# Side-chain swaps in a minibinder against a Pontibacter DUF4625 protein

The target was a DUF4625 domain-containing protein from Pontibacter, possibly represented here by a single domain.

Target sequence: MKFTKLLASAVMVVSLTACEDVFEDGSLQPDGSKPALTIRNPTNNQKLSKSSGLRVKLTASDKDKVKELQVRVRAVGGDADHINFTTLPDKKILEFDTLLNASDLPQGDYTLWIQATDFRTNVSTGEVLFSVK

Its site comprised the strand residues Lys67, Glu68, Gln70, Arg72, His82 and Asn84 through Thr87, with Asp81, Leu88 and Asp90 in loops.

Starting binder, 71 residues: DEEEEIEELEEEIKELLRKLIKKFKLESVIVEFNPGGSVYVYMKSSYGVQEIFTPTYKMMIKILKQMLKQQ

A model of the two together, with the target as the first chain:
């Protein structure tokens, strides 16, 4: 998922200024400098009750600081997010531990999707499957 | 292109929030971009919490720009 919304703008830039044509964020490819992202909760295929809530516990770290963390929850086979928010940390080590309300999640299977972005626009993603009983 | 315009407005809001983080030394910021086009922002500092809800992206931009001008 490295396609950018600025592609049309980059195309309009003349080749004599081609250094921006080669890279959009100052790096041609993400490498070992992208955020380290570890999702501790939920565990993959965890079964939740509506009353227990969805605990999202993770660590994100990056030498260039974590700029953004996006949290999305979507039903498997669905096209709408039940939960979608972004937090804007400005730190090298983010400890995120939040209990999300699951009472409005219908019984079924869900994907938790996490994206961490550093200040050099390197991106790490994680996905966890869980179900609500 | 409407999807591209929406993404540009979202990025503008996030950049304004990053400027507010620096200016007011905010400890925590959350933004939600809702499907109907409304926007919610939560900002926490050592002095308290401020929450802003607007029906449109452009209204949120206006409010955040005004906050950046305040001293």
């Amino acid at each position: 998922m490295k396609f950018t919304k600025l592609l049309a703008s980059a195309v309009m830039v003349v080749s004599l200024t081609a250094c921006e044509d080669v890279f959009e964020d100052g790096s041609l490819q993400p490498d070992g400098s992208k955020p380290a992202l570890t999702i501790r909760n939920p565990t993959n295929n965890q079964k939740l009750s509506k009353s227990s809530g969805l605990r999202v516990k993770l660590t994100a770290s990056d030498k260039d600081k974590v700029k953004e963390l996006q949290v999305r929850v979507r039903a498997v086979g669905g096209d709408a997010d039940h939960i979608n928010f972004t937090t804007l940390p400005d730190k090298k080590i983010l400890e995120f531990d939040t209990l999300l309300n699951a009472s409005d999640l219908p019984q079924g299977d869900y994907t938790l999707w996490i994206q961490a972005t550093d200040f050099r626009t390197n991106v790490s993603t994680g996905e966890v499957l869980f179900s609500v009983k | 292109d409407e999807e591209e315009e929406i993404e540009e407005l979202e990025e503008e809001i996030k950049e304004l929030l990053r400027k507010l983080i620096k200016k007011f030394k905010l400890e925590s910021v959350i933004v939600e971009f809702n499907p109907g086009g409304s926007v919610y922002v939560y900002m926490k500092s050592s002095y308290g919490v401020q929450e802003i809800f607007t029906p449109t992206y452009k209204m949120m931009i206006k409010i955040l720009k005004q906050m950046l001008k305040q001293q």

The binder's first strand paired with the target backbone around Thr86 to Leu88, while its first helix met target Lys67, Glu68 and Leu88. Each round altered the working design, meaning the best binder so far. Every structure and outcome described here was computed, not measured.

## Round 1: E32L

E32L replaced a glutamate on the binder's first strand that only grazed target Asn84 and Phe85. The binder bearing it was predicted to underperform the working design. Leu32 packed against Phe85 and the pose shifted, but these contacts did not explain the decline.

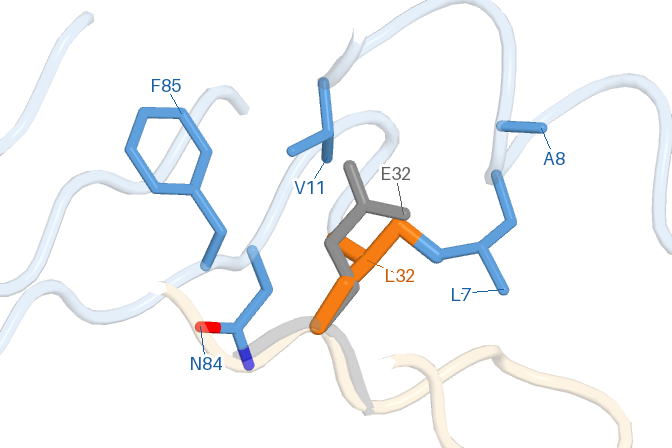
E32L near target Asn84 and Phe85, with the old binder overlaid on the new pose (old side chain gray, new orange, target residues blue). These views use one predicted model apiece and draw its polar contacts as dashes; the description keeps to bonds found in a majority of the models.

## Round 2: E7Q, L17R, R18K, I30T

Binder Leu17 had rested on target Leu88, Ile30 on target Phe85, and Arg18 on target Lys67 and Leu88 while salt-bridging Glu68. Binder Glu7 had no steady contact. Together, the swaps yielded a far weaker predicted grip. No reliable pose emerged. Making two hydrophobic contacts polar may have been costly, but no swap was isolated.

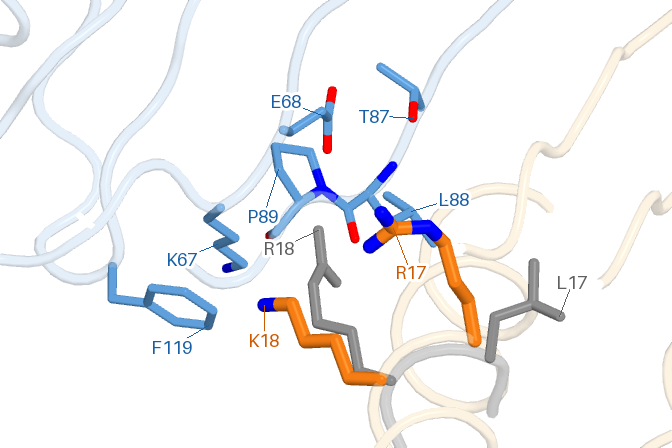
R18K and L17R modelled onto the earlier pose, near target Lys67, Glu68 and Leu88.

## Round 3: K14I, F24K, F53Y, K65E

Of these binder residues, only Lys14 on the first helix engaged the target steadily, through a salt bridge to Glu68. The combined swaps sharply reduced predicted affinity. The binder could not be placed with confidence. Isoleucine cannot keep that bridge, although the other swaps might also have disturbed the binder's fold.

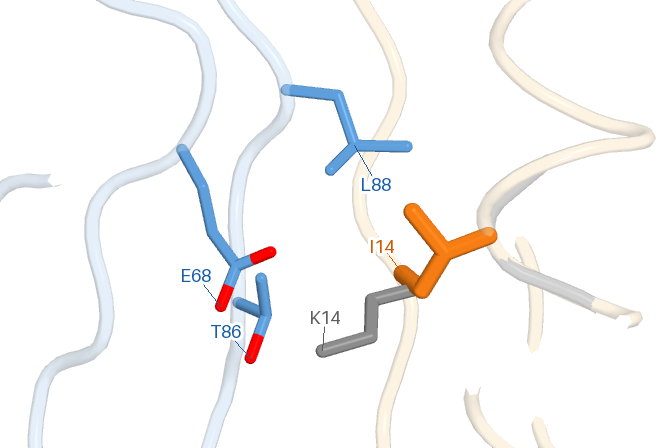
K14I modelled onto the earlier pose, near target Glu68, Thr86 and Leu88.

## Round 4: K14P

K14P alone replaced the binder lysine paired with target Glu68. When we introduced it, we saw much looser predicted binding, with no dependable pose. Proline both removes the charge and disrupts helical hydrogen bonding, so either effect could have been responsible.

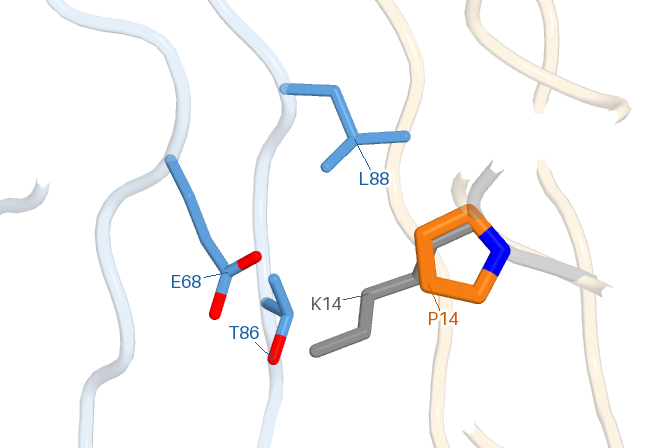
K14P modelled onto the earlier pose, near target Glu68, Thr86 and Leu88.

## Round 5: R18L

Binder Arg18 packed against target Lys67 and Leu88 and bridged to Glu68, though it also brought a positive charge close to Lys67. The binder bearing R18L fell far short of the working design in the prediction. No convincing pose was found, leaving it unclear whether leucine's branched shape, the lost charge or something else mattered.

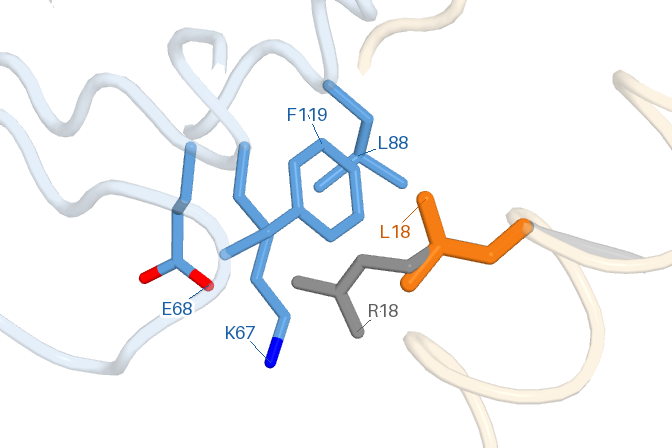
R18L modelled onto the earlier pose, near target Lys67, Glu68 and Leu88.

## Round 6: I30H

Binder Ile30, on the first strand, lay against target Phe85. I30H yielded a binder predicted to grip more firmly, and it was carried forward. His30 touched both Phe85 and Thr87 of the target. In the shifted pose, binder Lys14 reached target Thr86, and binder Phe33 gained packing and a backbone hydrogen bond with target Asn84. The flat, polar ring probably suited this mixed aromatic and hydroxyl surface, allowing longer strand pairing.

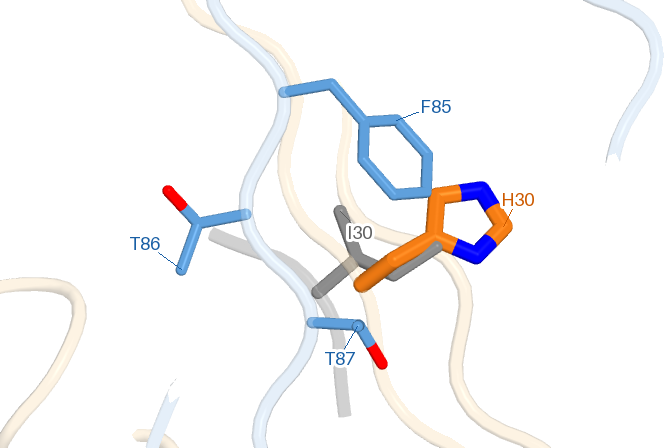
I30H beside target Phe85, Thr86 and Thr87.

## Round 7: I6L, K14I, H30I, V39A

Binder Lys14 contacted target Glu68 and Thr86, and His30 contacted target Phe85 and Thr87. Binder Ile6 and Val39 had no steady partners. The four swaps greatly lowered predicted affinity and left no credible pose. Losing the salt bridge and the histidine ring together was a plausible cause, but individual effects could not be separated.

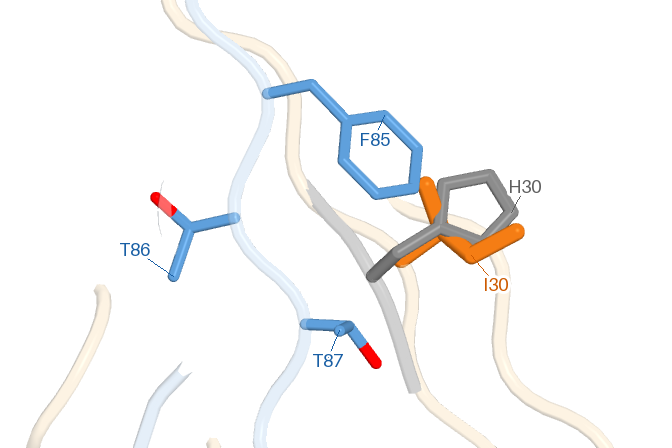
H30I modelled onto the earlier pose, near target Phe85, Thr86 and Thr87.

## Round 8: E10R

Binder Glu10, on the first helix, only brushed target Arg72 and Asn84. On introducing E10R, we saw essentially steady predicted binding, and the swap was not kept. The pose moved, and Arg10 lay near the like-charged Arg72. The glutamate may have contributed too little in this design for charge reversal to matter.

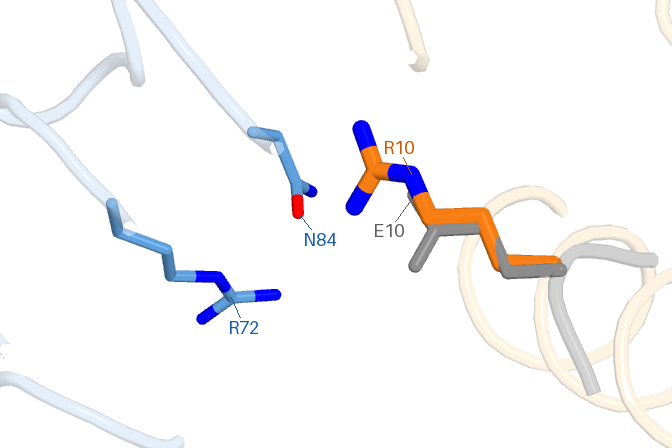
E10R beside target Arg72 and Asn84.

## Round 9: E32L

E32L was repeated with His30 in place, where binder Glu32 now lay against target Phe85. The binder bearing it was predicted to outperform the working design and replaced it. Leu32 kept that contact as the pose adjusted. Leucine suits an aromatic face better than a carboxylate does, and the contrast with round 1 suggested that His30 had positioned the strand to exploit this.

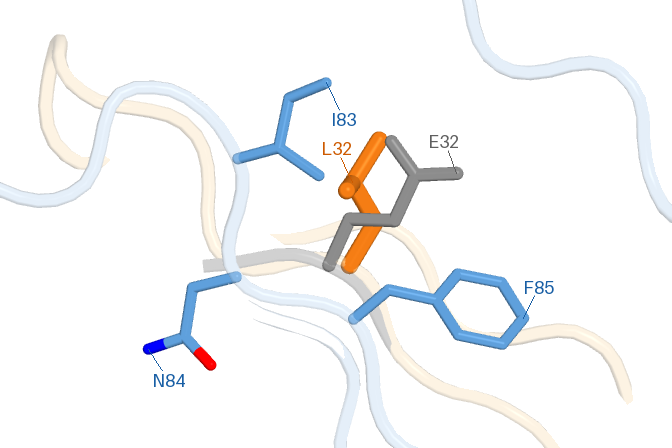
E32L beside target Ile83, Asn84 and Phe85.

## Round 10: E10Y, R18L, L32A, F33L

Binder Glu10 now hydrogen-bonded to target Asn84, with which binder Phe33 also paired. Binder Leu32 covered target Phe85, and Arg18 met target Lys67, Glu68 and Leu88. The swaps yielded a far weaker predicted grip, without a trustworthy pose. Both helix and strand contacts had changed, so no single cause could be assigned.

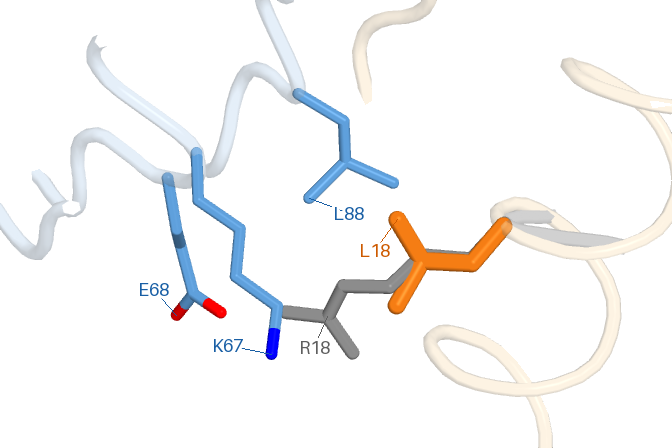
R18L modelled onto the earlier pose, near target Lys67, Glu68 and Leu88.

## Round 11: H30T

Binder His30 packed against target Phe85 and Thr87. The H30T swap sharply reduced predicted affinity. Thr30 made only glancing contact with target Phe85, Thr86 and Thr87. Threonine favors strands but is short, and like the original isoleucine, it probably could not span the surface covered by the ring.

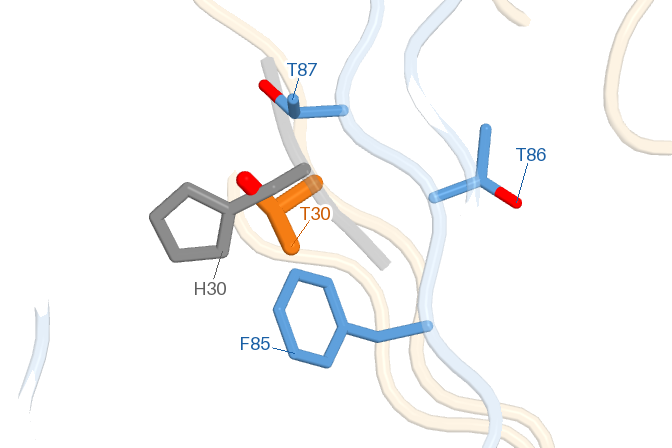
H30T beside target Phe85, Thr86 and Thr87.

## Round 12: R18H

Binder Arg18 still bridged to target Glu68 and lay against Lys67 and Leu88. With R18H introduced, predicted binding held about level, and the working design was unchanged. His18 kept the packing but lost both the bridge and the like-charge approach to Lys67. Attraction and repulsion may have roughly cancelled here.

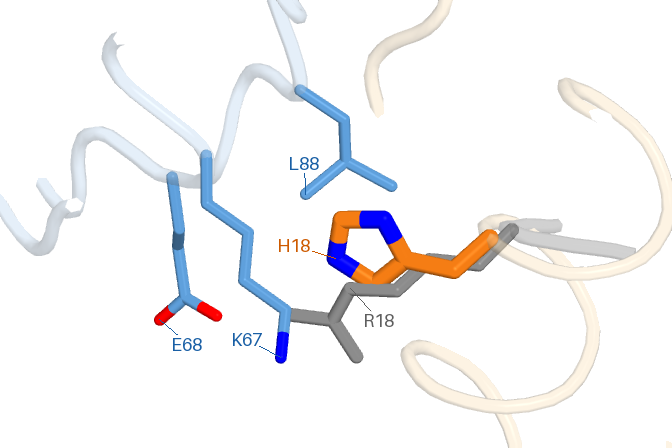
R18H beside target Lys67, Glu68 and Leu88.

## Round 13: E10H, V29L, L32F, F33N

Binder Val29 made backbone hydrogen bonds with target Thr87 and Leu88. Binder Glu10 and Phe33 engaged target Asn84, and Leu32 touched target Phe85. The binder bearing all four swaps was predicted to do far worse than the working design. Its placement was uncertain. Three changes along the pairing strand may have upset its fit, though none was isolated.

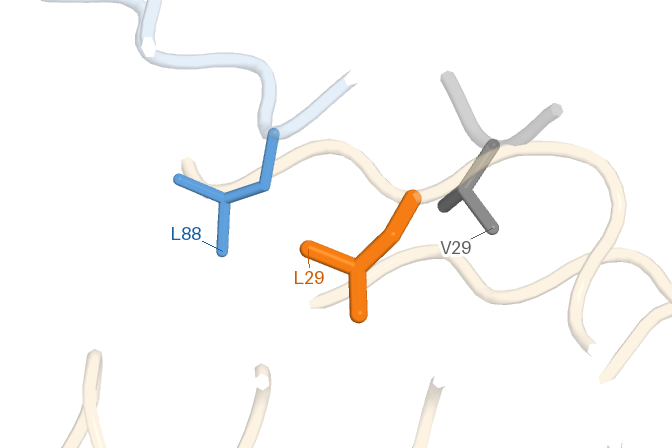
V29L beside target Leu88.

## Round 14: L32A

L32A trimmed the binder side chain resting on target Phe85. It yielded a binder expected to grip less firmly. In a shifted pose, Ala32 touched target Ala8 instead, and binder Arg18 gained a hydrogen bond to the target's Lys67 backbone. A methyl group was probably too small to cover Phe85.

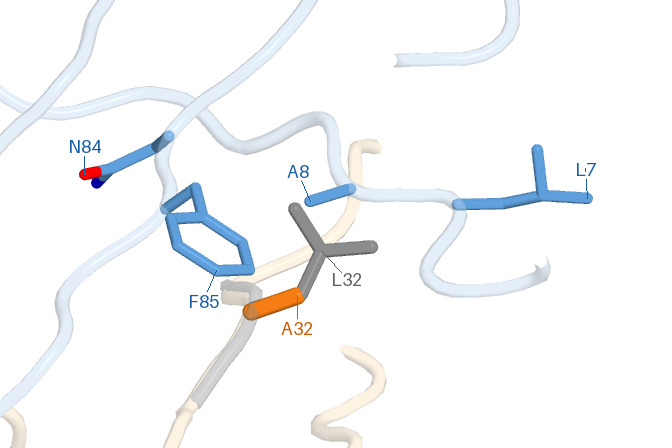
L32A near target Ala8, Asn84 and Phe85, with the old binder overlaid on the new pose.

## Round 15: V31I

Binder Val31 packed against target Thr86 and paired with its backbone. The V31I swap was about neutral for predicted affinity and was not retained. Ile31 preserved both interactions and reached target Leu88, but binder Leu17 lost its contact there. One hydrophobic contact seemed to have been traded for another.

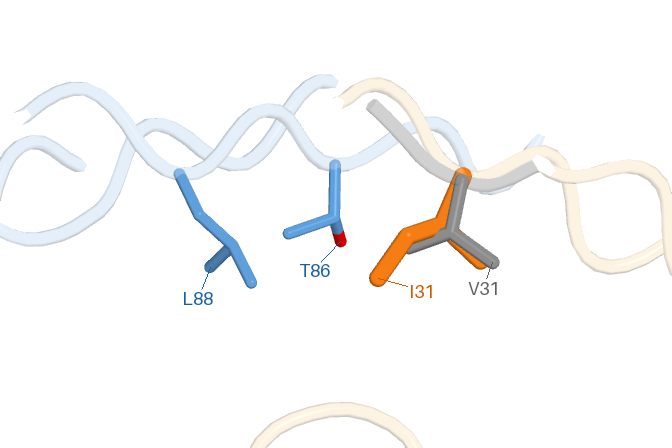
V31I near target Thr86 and Leu88, with the old binder overlaid on the new pose.

## Round 16: R18M

R18M replaced the binder arginine contacting target Lys67, Glu68 and Leu88. When we introduced it, predicted binding barely changed, and arginine stayed. Met18 packed against Lys67 and Leu88 in a shifted pose, again suggesting that this salt bridge was dispensable. Leucine's poorer showing in round 5 might have reflected its shape or the earlier background.

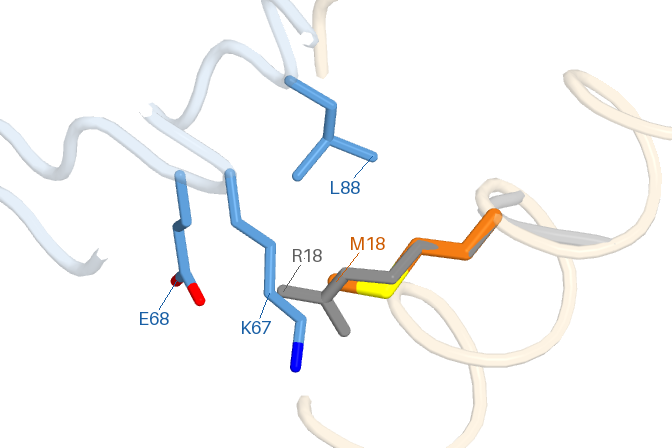
R18M near target Lys67, Glu68 and Leu88, with the old binder overlaid on the new pose.

## Round 17: D1N, R18H, V29A, Y47K

Binder Arg18 met target Lys67, Glu68 and Leu88, while Val29 hydrogen-bonded through its backbone to target Thr87 and Leu88. The binder's loop residues Asp1 and Tyr47 had no steady contacts. The binder bearing these swaps was predicted to outperform the working design, and all four were carried forward.

His18 kept the packing without the salt bridge, Ala29 preserved the backbone bonds, and Asn1 and Lys47 made no steady contacts. These contacts did not explain the gain. R18H alone had been neutral, so the other swaps, or the combination, presumably mattered.

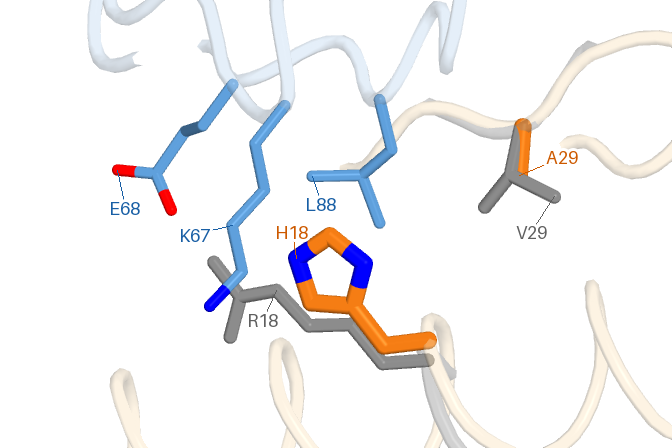
R18H and V29A beside target Lys67, Glu68 and Leu88.

## Round 18: L32K

L32K placed a charged residue where binder Leu32 covered target Phe85. It yielded a binder with a weaker predicted grip. The pose shifted, and Lys32 only skimmed target Asn84 and Phe85. As with alanine, the loss of close hydrophobic packing was the likely cause.

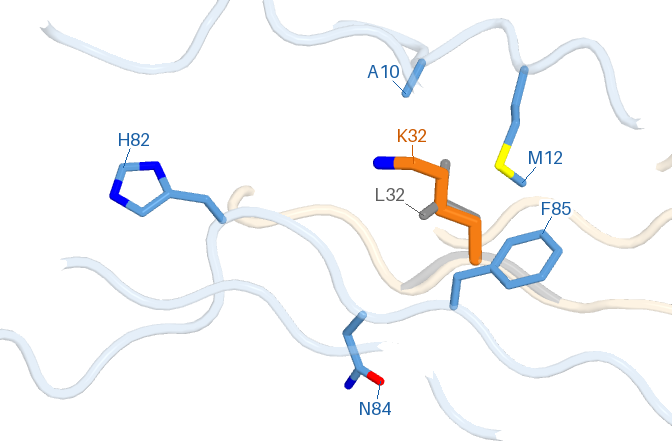
L32K near target His82, Asn84 and Phe85, with the old binder overlaid on the new pose.

## What the target favored

The best design came from round 17 and carried D1N, R18H, V29A, I30H, E32L and Y47K. It was predicted to bind far better than the start, with a confidently modelled interface.

Final binder: NEEEEIEELEEEIKELLHKLIKKFKLESAHVLFNPGGSVYVYMKSSKGVQEIFTPTYKMMIKILKQMLKQQ

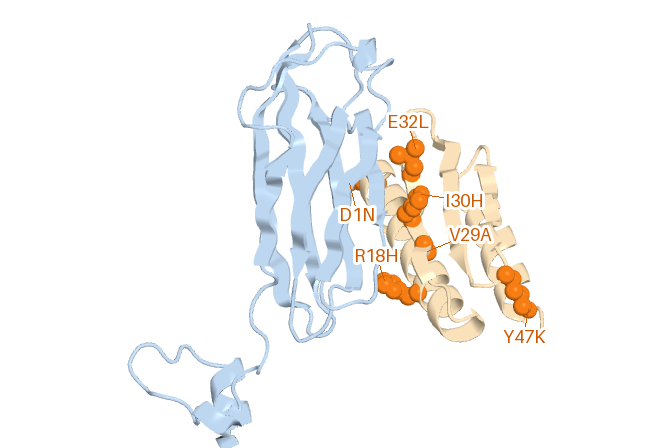
The final complex, with the target pale blue, the binder pale orange and side chains differing from the start as orange spheres.

The predictions favored a binder strand pairing through positions 29, 31 and 33 with target Leu88, Thr86 and Asn84, followed by binder Pro35 against target His82. Alanine sufficed at 29, and valine or isoleucine at 31. The clearest preferences centered on target Phe85: a histidine ring at binder position 30 and, with that ring present, leucine at 32.

On the binder's helix, Leu17, His18 and Ile21 gathered around target Leu88. Position 18 accepted arginine, histidine or methionine, all of which also packed against target Lys67. Binder Lys14 salt-bridged target Glu68 and binder Glu10 salt-bridged target Arg72, although neither charge was shown to be essential.

The predictions argued against threonine at binder position 30, alanine or lysine at 32, proline at 14 and, at least in the starting design, leucine at 18.